The starting design is an antibody Fv set against a largely helical surface near the C-terminus of its target, a glutamyl-tRNA amidotransferase (possibly a single domain of it) from the Patescibacteria group. All structures and binding effects described here, however plausible, are computed predictions and have not been measured.

Target: MISETIQKQIHQAMKAKASLRLETLKMLSTALTNAEIAKKRVKLTEEEEIKVVKSEAKKRKDAIELYKKGEALDKAKKEELELKILEEYLPEEMAESELEKIVTETIQETGTNSIADMGKVMGAVMAKVAGKADGGRVSEIVKKKLR

Starting design: VH: EVQLQESGPSLVKPSQTLSLTCSVTGDSIENNDWSWIRKFPGNKLEYMGYIFDDGHTYYHPSLKSRISITRDTSKNQHYLQLSSVTTEDTATYYCANIFRGYWGEGTLVTVSA VL: DIVLTQSPATLSVTPGDSVSLSCRASQSVENVLHWYQQKSHESPRLLIKYAKMRASGIPSRFSGSGSGTDFTLSINSVETEDFGMYFCQQTYDQPYTFGGGTKLEIK

Predicted structure:
């Protein structure tokens, strides 16, 4: 849970005098608190926390595009560094083309050709993606390939 | 957020057909596989079968002659029918998407004369 | 059918204890084994998928290990909300099957 560790990470950034990281984590902590208040002070789920991080990351991505168009490259670079810090809290996501390639290769390696083999294929693919793709997303691709 | 809700009768007589509905909100059943699982008295879980998003079904071999799983994509619902029930079919019935980890609240069905 | 045997059937502990729950498969399921928690009057909650991957929203005190036929769910420093039933499930080969469960109860 991000909300359970964020204060410790703020203290660590303060002790390390990592001023940009400290500022970024304080903004993230405020965003998490505001989301809890919007839910009448109900603790966020881990999925809701990730959604907040994604929203903050998108703000930086949009700002980077605007600053680059306006040739404010020093401001764009600051936003890029903040974005990189926020991305540490996001699960990595695999591109669909890369996932389809892994699925196709796995089906060939396991010698499977039937939906009855879906469990075997899922196990091998999930090991290869190492958490970078959701099981529901993987299962949809595997079904299509074994159909 | 995805929510699943089972509905149907809580009491069914032996030899009748048990019919349950799973209503899904927050996602379309055309994009997901949906399963039926039951939990017997004594905490034994049995995977009954599923329906794929393309309409294909799988049924547990022990239930194959009595079970039907169907769907209605316009209502975002899927259905379980289990014919010729006996008291051994008394259980809590769940709908679920096991690959995404979503489970309904479950509904207790008692088969009793 | 692949039989999953869970042990112990009941585990009585004090909050703060660390525990391990065992699931043994009658034949290899590779890594395609999942762990569920079910508290009284609640639906099953996915904890661990594919032997060792924590599901979304699951506290880090839960971890899974093992492959093939022998699997373990570990709970580091049990909390009061952790008491309830724990089931393993394989989706490696049809029919998909569940273990008989381990009841985690307060001592």
């Amino acid at each position: 849970m991000i909300s359970e560790t964020i204060q410790k990470q703020i203290h660590q950034a303060m002790k390390a005098k990592a001023s940009l990281r400290l500022e970024t984590l304080k903004m993230l902590s405020t965003a998490l608190t505001n989301a809890e208040i919007a839910k009448k002070r109900v603790k966020l789920t881990e999925e809701e926390e990730i959604k907040v991080v994604k929203s903050e990351a998108k703000k930086r991505k949009d700002a980077i595009e605007l600053y680059k168009k306006g040739e404010a490259l020093d401001k764009a670079k600051k936003e890029e560094l903040e974005l990189k810090i926020l991305e540490e809290y996001l699960p990595e996501e695999m591109a669909e083309s890369e996932l389809e390639k892994i699925v196709t290769e796995t089906i060939q390696e396991t010698g499977t050709n039937s939906i009855a083999d879906m469990g075997k294929v899922m196990g091998a693919v999930m090991a290869k993606v190492a958490g970078k793709a959701d099981g529901g997303r993987v299962s949809e691709i595997v079904k299509k390939k074994l159909r | 957020e995805v929510q699943l809700q089972e509905s149907g009768p809580s009491l069914v007589k032996p030899s009748q057909t048990l019919s349950l509905t799973c209503s899904v909100t927050g996602d379309s059943i055309e994009n997901n596989d949906w399963s039926w699982i039951r939990k017997f008295p004594g905490n034994k879980l049995e995977y009954m079968g599923y329906i794929f998003d393309d309409g294909h079904t799988y049924y547990h071999p022990s239930l194959k002659s009595r079970i039907s799983i169907t769907r209605d994509t316009s209502k975002n619902q899927h259905y379980l029918q289990l014919s010729s029930v006996t008291t051994e079919d008394t259980a809590t019935y769940y709908c679920a998407n096991i690959f995404r980890g979503y489970w309904g609240e479950g509904t207790l069905v008692t088969v009793s004369a | 059918d692949i039989v999953l045997t869970q042990s112990p059937a009941t585990l009585s502990v004090t909050p703060g204890d660390s525990v391990s729950l065992s699931c043994r498969a009658s034949q290899s399921v590779e890594n395609v084994l999942h762990w569920y928690q079910q508290k009284s009057h609640e639906s099953p909650r996915l904890l661990i998928k594919y032997a060792k991957m924590r599901a979304s929203g699951i506290p880090s005190r839960f971890s899974g290990s093992g492959s093939g036929t022998d699997f373990t769910l570990s709970i580091n420093s049990v909390e009061t909300e952790d008491f309830g039933m724990y089931f393993c499930q394989q989706t490696y080969d049809q029919p998909y099957t569940f273990g008989g469960g381990t009841k985690l109860e307060i001592k």

Residues are numbered sequentially along each chain, and binder residues are labelled heavy or light. Heavy Phe52 and Phe99 cover a nonpolar patch around target Ile115, Met118 and Met122. Beside it, heavy Asp33 and Asp53 form salt bridges with target Lys143, and heavy Arg100 with target Asp134 and Glu140. The light chain lies along the target helix bearing Lys120, Gly123 and Met126. This design is the first lead.

## Design 1: heavy 52 and light 50

The substitutions are heavy Phe52 to Gln and light Tyr50 to Ser. Phe52 touches target Ile115, Met118 and Lys143, while Tyr50 covers target Met122, Gly123 and Met126. Binding under this pair is predicted to be severely impaired, and no reliable complex emerges. Small or polar side chains probably cover these nonpolar surfaces poorly, though the two effects cannot be separated.

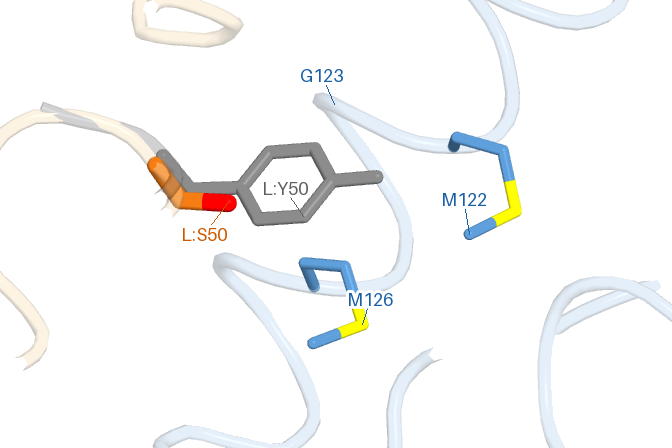
Light Tyr50 to Ser, overlaid on the earlier pose near target Met122, Gly123 and Met126, with the old side chain gray, the new one orange and target residues blue. The close-ups each come from a single predicted structure, whose polar contacts are dashed; the text goes by what most predictions agree on, which may be fewer bonds.

## Design 2: heavy 52

Heavy Phe52, in CDR-H2 against target Ile115, Met118 and Lys143, changes to Leu. Per the model, this probably enhances recognition, and the design becomes the current lead. Leu52 touches only Ile115. Heavy Asp53 gains a salt bridge to target Arg147 and light Gln94 meets target Ala116, while heavy Arg100 loses target Asp134. A smaller side chain that is still nonpolar may let the neighbouring loops settle more favorably.

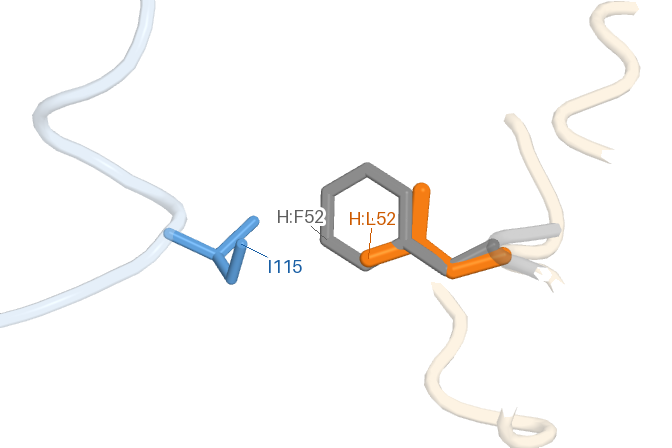
Heavy Phe52 to Leu beside target Ile115, with the old binder overlaid on the new pose.

## Design 3: light 92

Light Tyr92, which rests against target Lys120 from CDR-L3, changes to Trp. This binder is expected to bind less avidly than the current lead. Trp92 also rests against Lys120, so the contacts do not explain the decline.

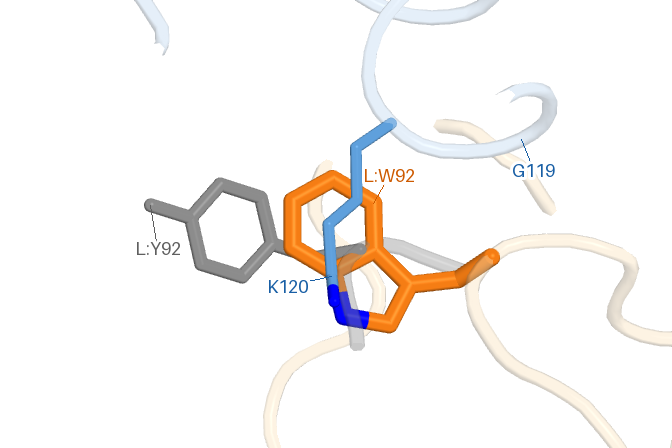
Light Tyr92 to Trp near target Gly119 and Lys120.

## Design 4: heavy 99 and light 92

Heavy Phe99 to Trp accompanies light Tyr92 to Phe. Phe99, in CDR-H3, touches target Met118, Met122 and Ser139, and Tyr92 touches target Lys120. Predicted binding under these substitutions is improved, and both pass into the new lead. Trp99 keeps the old contacts and adds target Gly119, which light Val32 now also reaches. Phe92 stays against Lys120. Glycine leaves the helix surface open, which the larger indole may exploit, but neither substitution is tested alone.

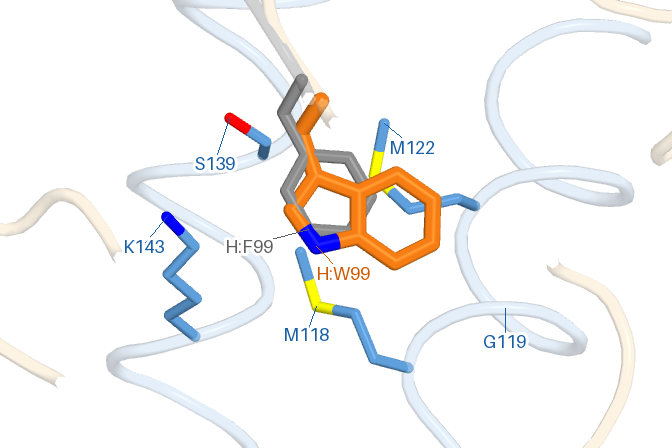
Heavy Phe99 to Trp among target Met118, Gly119, Met122, Ser139 and Lys143.

## Design 5: heavy 32 and light 31

Heavy Asn32, which has no persistent target contact, changes to Tyr. Light Asn31, which lies against target Gly123 and hydrogen bonds to its backbone, changes to Thr. Per the model, the pair probably impairs recognition, and the lead stands. Tyr32 finds no steady partner, Thr31 only grazes Gly123, and heavy Trp99 loses target Gly119. Threonine may be too short to replace the amide's hydrogen bond.

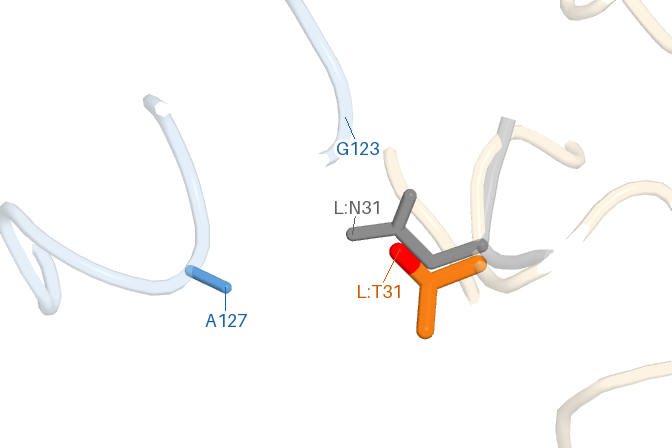
Light Asn31 to Thr near target Gly123 and Ala127.

## Design 6: heavy 33

Heavy Asp33, the CDR-H1 residue that lies against target Lys143 and pairs with its charge, changes to Gly. The binder is expected to bind far less avidly than the current lead, and it cannot be placed reliably. Removing the carboxylate eliminates a salt bridge, and glycine may also loosen the loop.

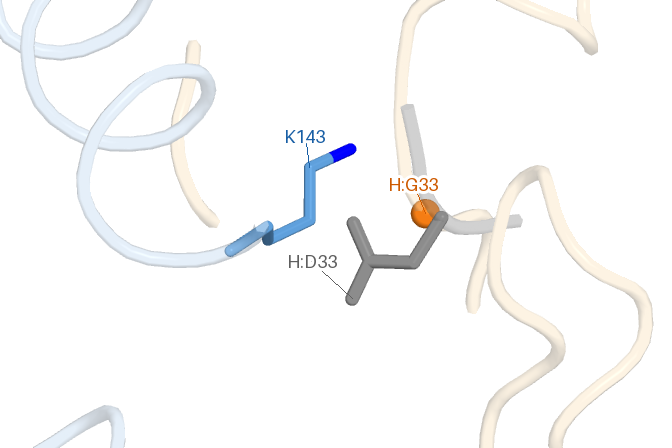
Heavy Asp33 to Gly beside target Lys143.

## Design 7: light 50 and 92

Light Tyr50 to Asp is combined with light Phe92 to Thr. Tyr50 covers target Met122, Gly123 and Met126, and Phe92 touches target Lys120. Binding under this pair is predicted to be greatly impaired. The binder shifts: Asp50 meets target Gly131, while Thr92 only brushes target Lys120, Gly123 and Ala124. The heavy chain makes some new contacts, but its Arg100 loses a salt bridge to target Glu140 and a hydrogen bond to the target Gly136 backbone. Losing the rings plausibly unseats the light chain.

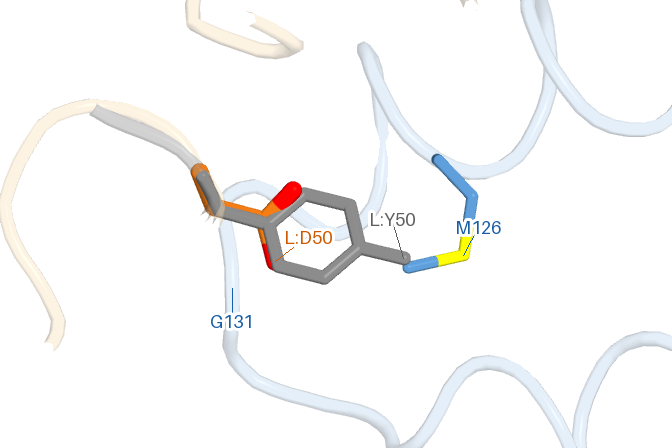
Light Tyr50 to Asp near target Met126 and Gly131, with the old binder overlaid on the new pose.

## Design 8: heavy 33 and light 92

Heavy Asp33, paired with target Lys143, changes to Tyr, and light Phe92, against target Lys120, changes to Leu. Per the model, these substitutions probably impair recognition severely, leaving no dependable binding geometry. Tyrosine cannot form the salt bridge, which could suffice as an explanation, although Leu92 may contribute.

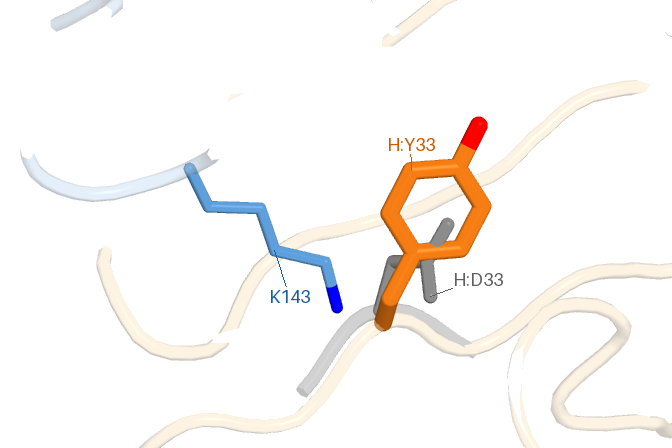
Heavy Asp33 to Tyr beside target Lys143, overlaid on the earlier pose.

## Design 9: light 94

Light Gln94, touching target Ala116, changes to Pro. This binder is expected to bind about as avidly as the current lead, which is retained. Pro94 still touches Ala116, suggesting that this contact does not need the glutamine amide.

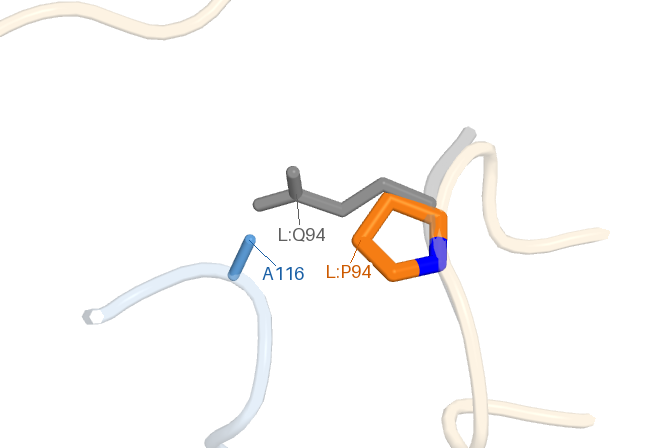
Light Gln94 to Pro beside target Ala116.

## Design 10: heavy 33 and light 96

The substitutions are heavy Asp33 to Glu and light Tyr96 to Asn. Asp33 pairs with target Lys143, whereas Tyr96 has no lasting target contact. Predicted binding under this pair is greatly impaired. Glu33 keeps the salt bridge, and Asn96 has no steady partner. However, heavy Trp99 and light Val32 lose target Gly119, and heavy Arg100 loses its hydrogen bond to target Gly136. The longer acid may displace the binder, or Tyr96 may be needed to support the loops.

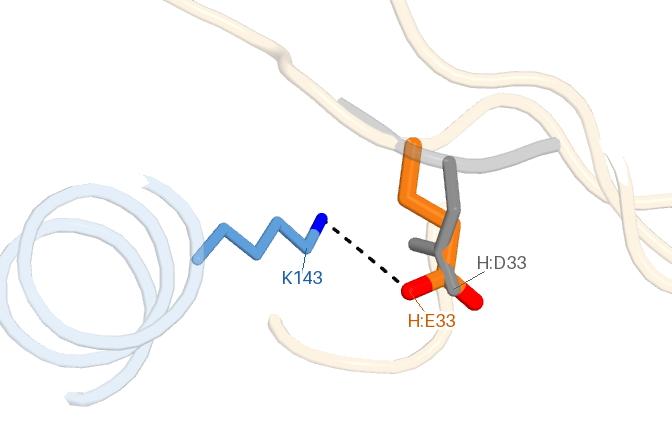
Heavy Asp33 to Glu beside target Lys143.

## Design 11: light 50

Light Tyr50, lying over target Met122, Gly123 and Met126 from CDR-L2, changes to Glu. Per the model, this probably impairs recognition severely, and no convincing complex forms. This single substitution agrees with the Ser and Asp designs: the methionine surface appears to favor a broad ring over a small or charged group.

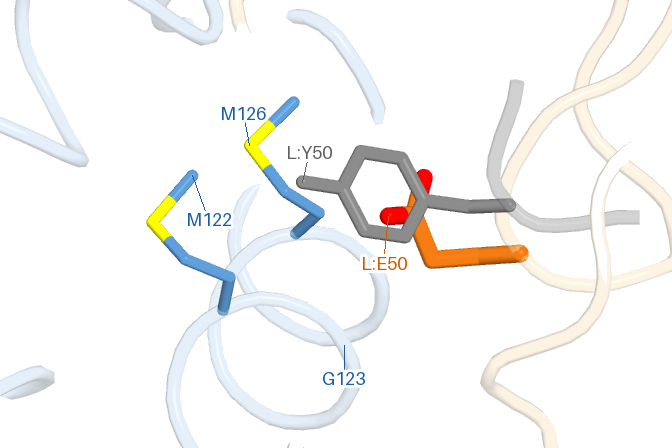
Light Tyr50 to Glu near target Met122, Gly123 and Met126.

## Design 12: heavy 101 and light 92

Heavy Gly101, which makes no steady target contact, changes to Phe, and light Phe92, against target Lys120, changes to Trp. The binder is expected to bind more avidly than the current lead, and replaces it with both substitutions. Phe101 has no steady target contact either, and Trp92 stays against Lys120, but heavy Arg100 now also lies against target Glu140. Phe101 might brace CDR-H3. Since Trp92 fared worse than Tyr in an earlier background, the gain cannot simply be assigned to the larger ring.

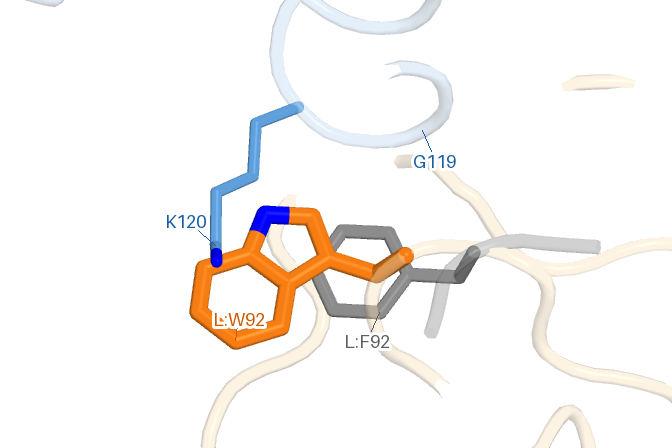
Light Phe92 to Trp near target Gly119 and Lys120.

## Design 13: light 31 and 96

Light Asn31 to Thr is paired with light Tyr96 to Leu. Asn31 hydrogen bonds to target Gly123, and Tyr96 now grazes target Met118. Binding under these substitutions is predicted to be greatly impaired. Thr31 loses the hydrogen bond and Leu96 has no steady contact. Heavy Arg100 regains target Asp134, but heavy Tyr50 and light Gln94 leave target Ile115 and Ala116, respectively. Either substitution could be disturbing the fit.

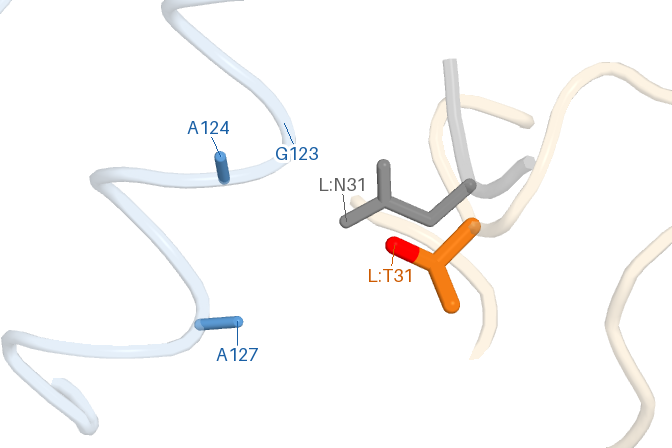
Light Asn31 to Thr near target Gly123, Ala124 and Ala127.

## Design 14: heavy 33 and light 31

Heavy Asp33 changes to Ala and light Asn31 to Thr. The old residues engage target Lys143 and the target Gly123 backbone, respectively. Per the model, the pair probably impairs recognition severely, and the binder's placement becomes uncertain. Each chain presumably loses a polar anchor.

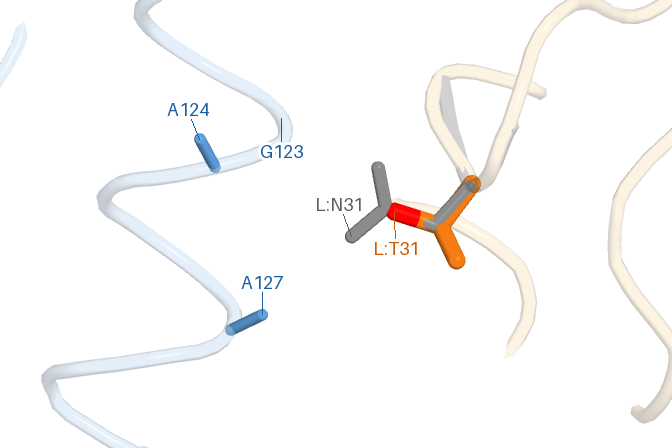
Light Asn31 to Thr near target Gly123, Ala124 and Ala127, overlaid on the earlier pose.

## Design 15: heavy 31 and light 92

Heavy Asn31 to Trp accompanies light Trp92 to Asp. Heavy Asn31 touches target Glu140 and makes a backbone hydrogen bond with target Lys143, while Trp92 rests against target Lys120. This binder is expected to bind about as avidly as the current lead, which stays. Trp31 instead meets target Arg147, Asp92 forms a salt bridge and a backbone hydrogen bond with Lys120, and heavy Tyr50 loses target Ile115. Charge pairing may stand in for ring packing at the lysine, or the substitutions may offset each other.

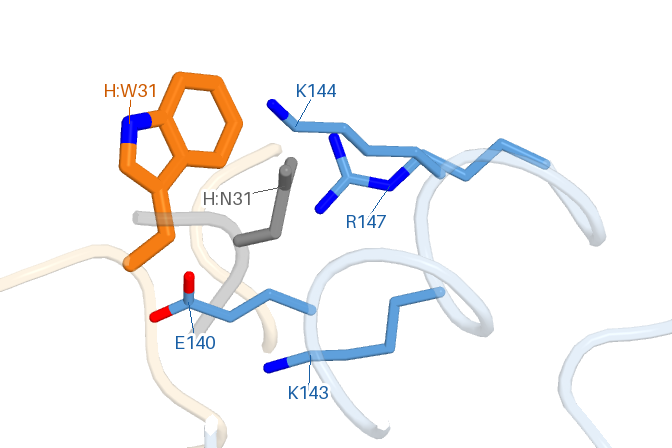
Heavy Asn31 to Trp near target Glu140, Lys143, Lys144 and Arg147.

## Design 16: heavy 31 and light 94

Heavy Asn31, against target Glu140 and Lys143, changes to Lys, and light Gln94, against target Ala116, changes to Glu. Predicted binding under this pair is essentially preserved, and the lead is unchanged. Lys31 has no steady contact, Glu94 still touches Ala116, and heavy Arg100 no longer lies against Glu140. Both positions seem tolerant.

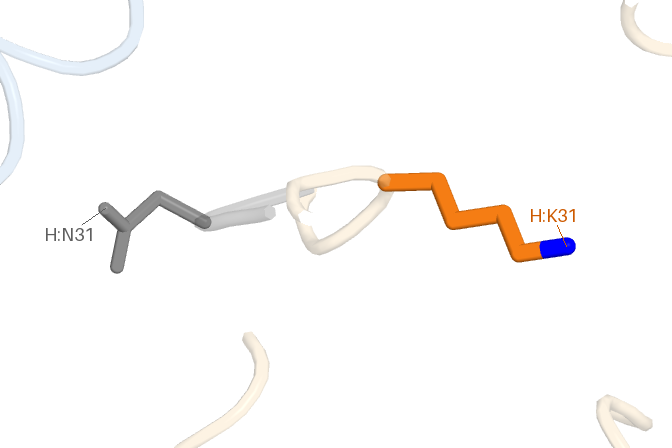
Heavy Asn31 to Lys, with the old binder overlaid on the new pose and no target residue close enough to show.

## What the target favors

The best is design 12, which is predicted to bind far better than the start and is modelled with a confident interface. It carries heavy Phe52 to Leu, Phe99 to Trp and Gly101 to Phe, together with light Tyr92 to Trp.

Final design: VH: EVQLQESGPSLVKPSQTLSLTCSVTGDSIENNDWSWIRKFPGNKLEYMGYILDDGHTYYHPSLKSRISITRDTSKNQHYLQLSSVTTEDTATYYCANIWRFYWGEGTLVTVSA VL: DIVLTQSPATLSVTPGDSVSLSCRASQSVENVLHWYQQKSHESPRLLIKYAKMRASGIPSRFSGSGSGTDFTLSINSVETEDFGMYFCQQTWDQPYTFGGGTKLEIK

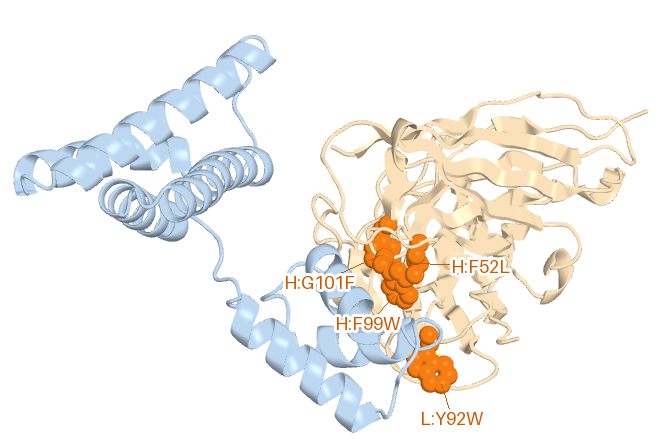
The final complex, with the target pale blue, the binder pale orange and side chains that differ from the start as orange spheres.

The predictions favor nonpolar cover for the target's methionines and glycines: Tyr at light 50 over Met122, Gly123 and Met126, and a large aromatic at heavy 99 over Met118, Gly119 and Met122. Beside target Ile115, Leu at heavy 52 is preferred to Phe.

Around this core, they favor Asp at heavy 33 for target Lys143 and Asn at light 31 for the target Gly123 backbone. Heavy Arg100 pairs with target Glu140 and heavy Asp54 with target Arg147, although neither is varied. Target Lys120, paired with light Asp93, accepts a ring or apparently an acid at light 92. Heavy 31 and light 94 allow the most freedom.

The predictions argue against an acid or a small polar residue at light 50, and against removing the charge at heavy 33. Glu at heavy 33, Thr at light 31 and replacements of light Tyr96 also look unfavorable, though each is seen only alongside another substitution.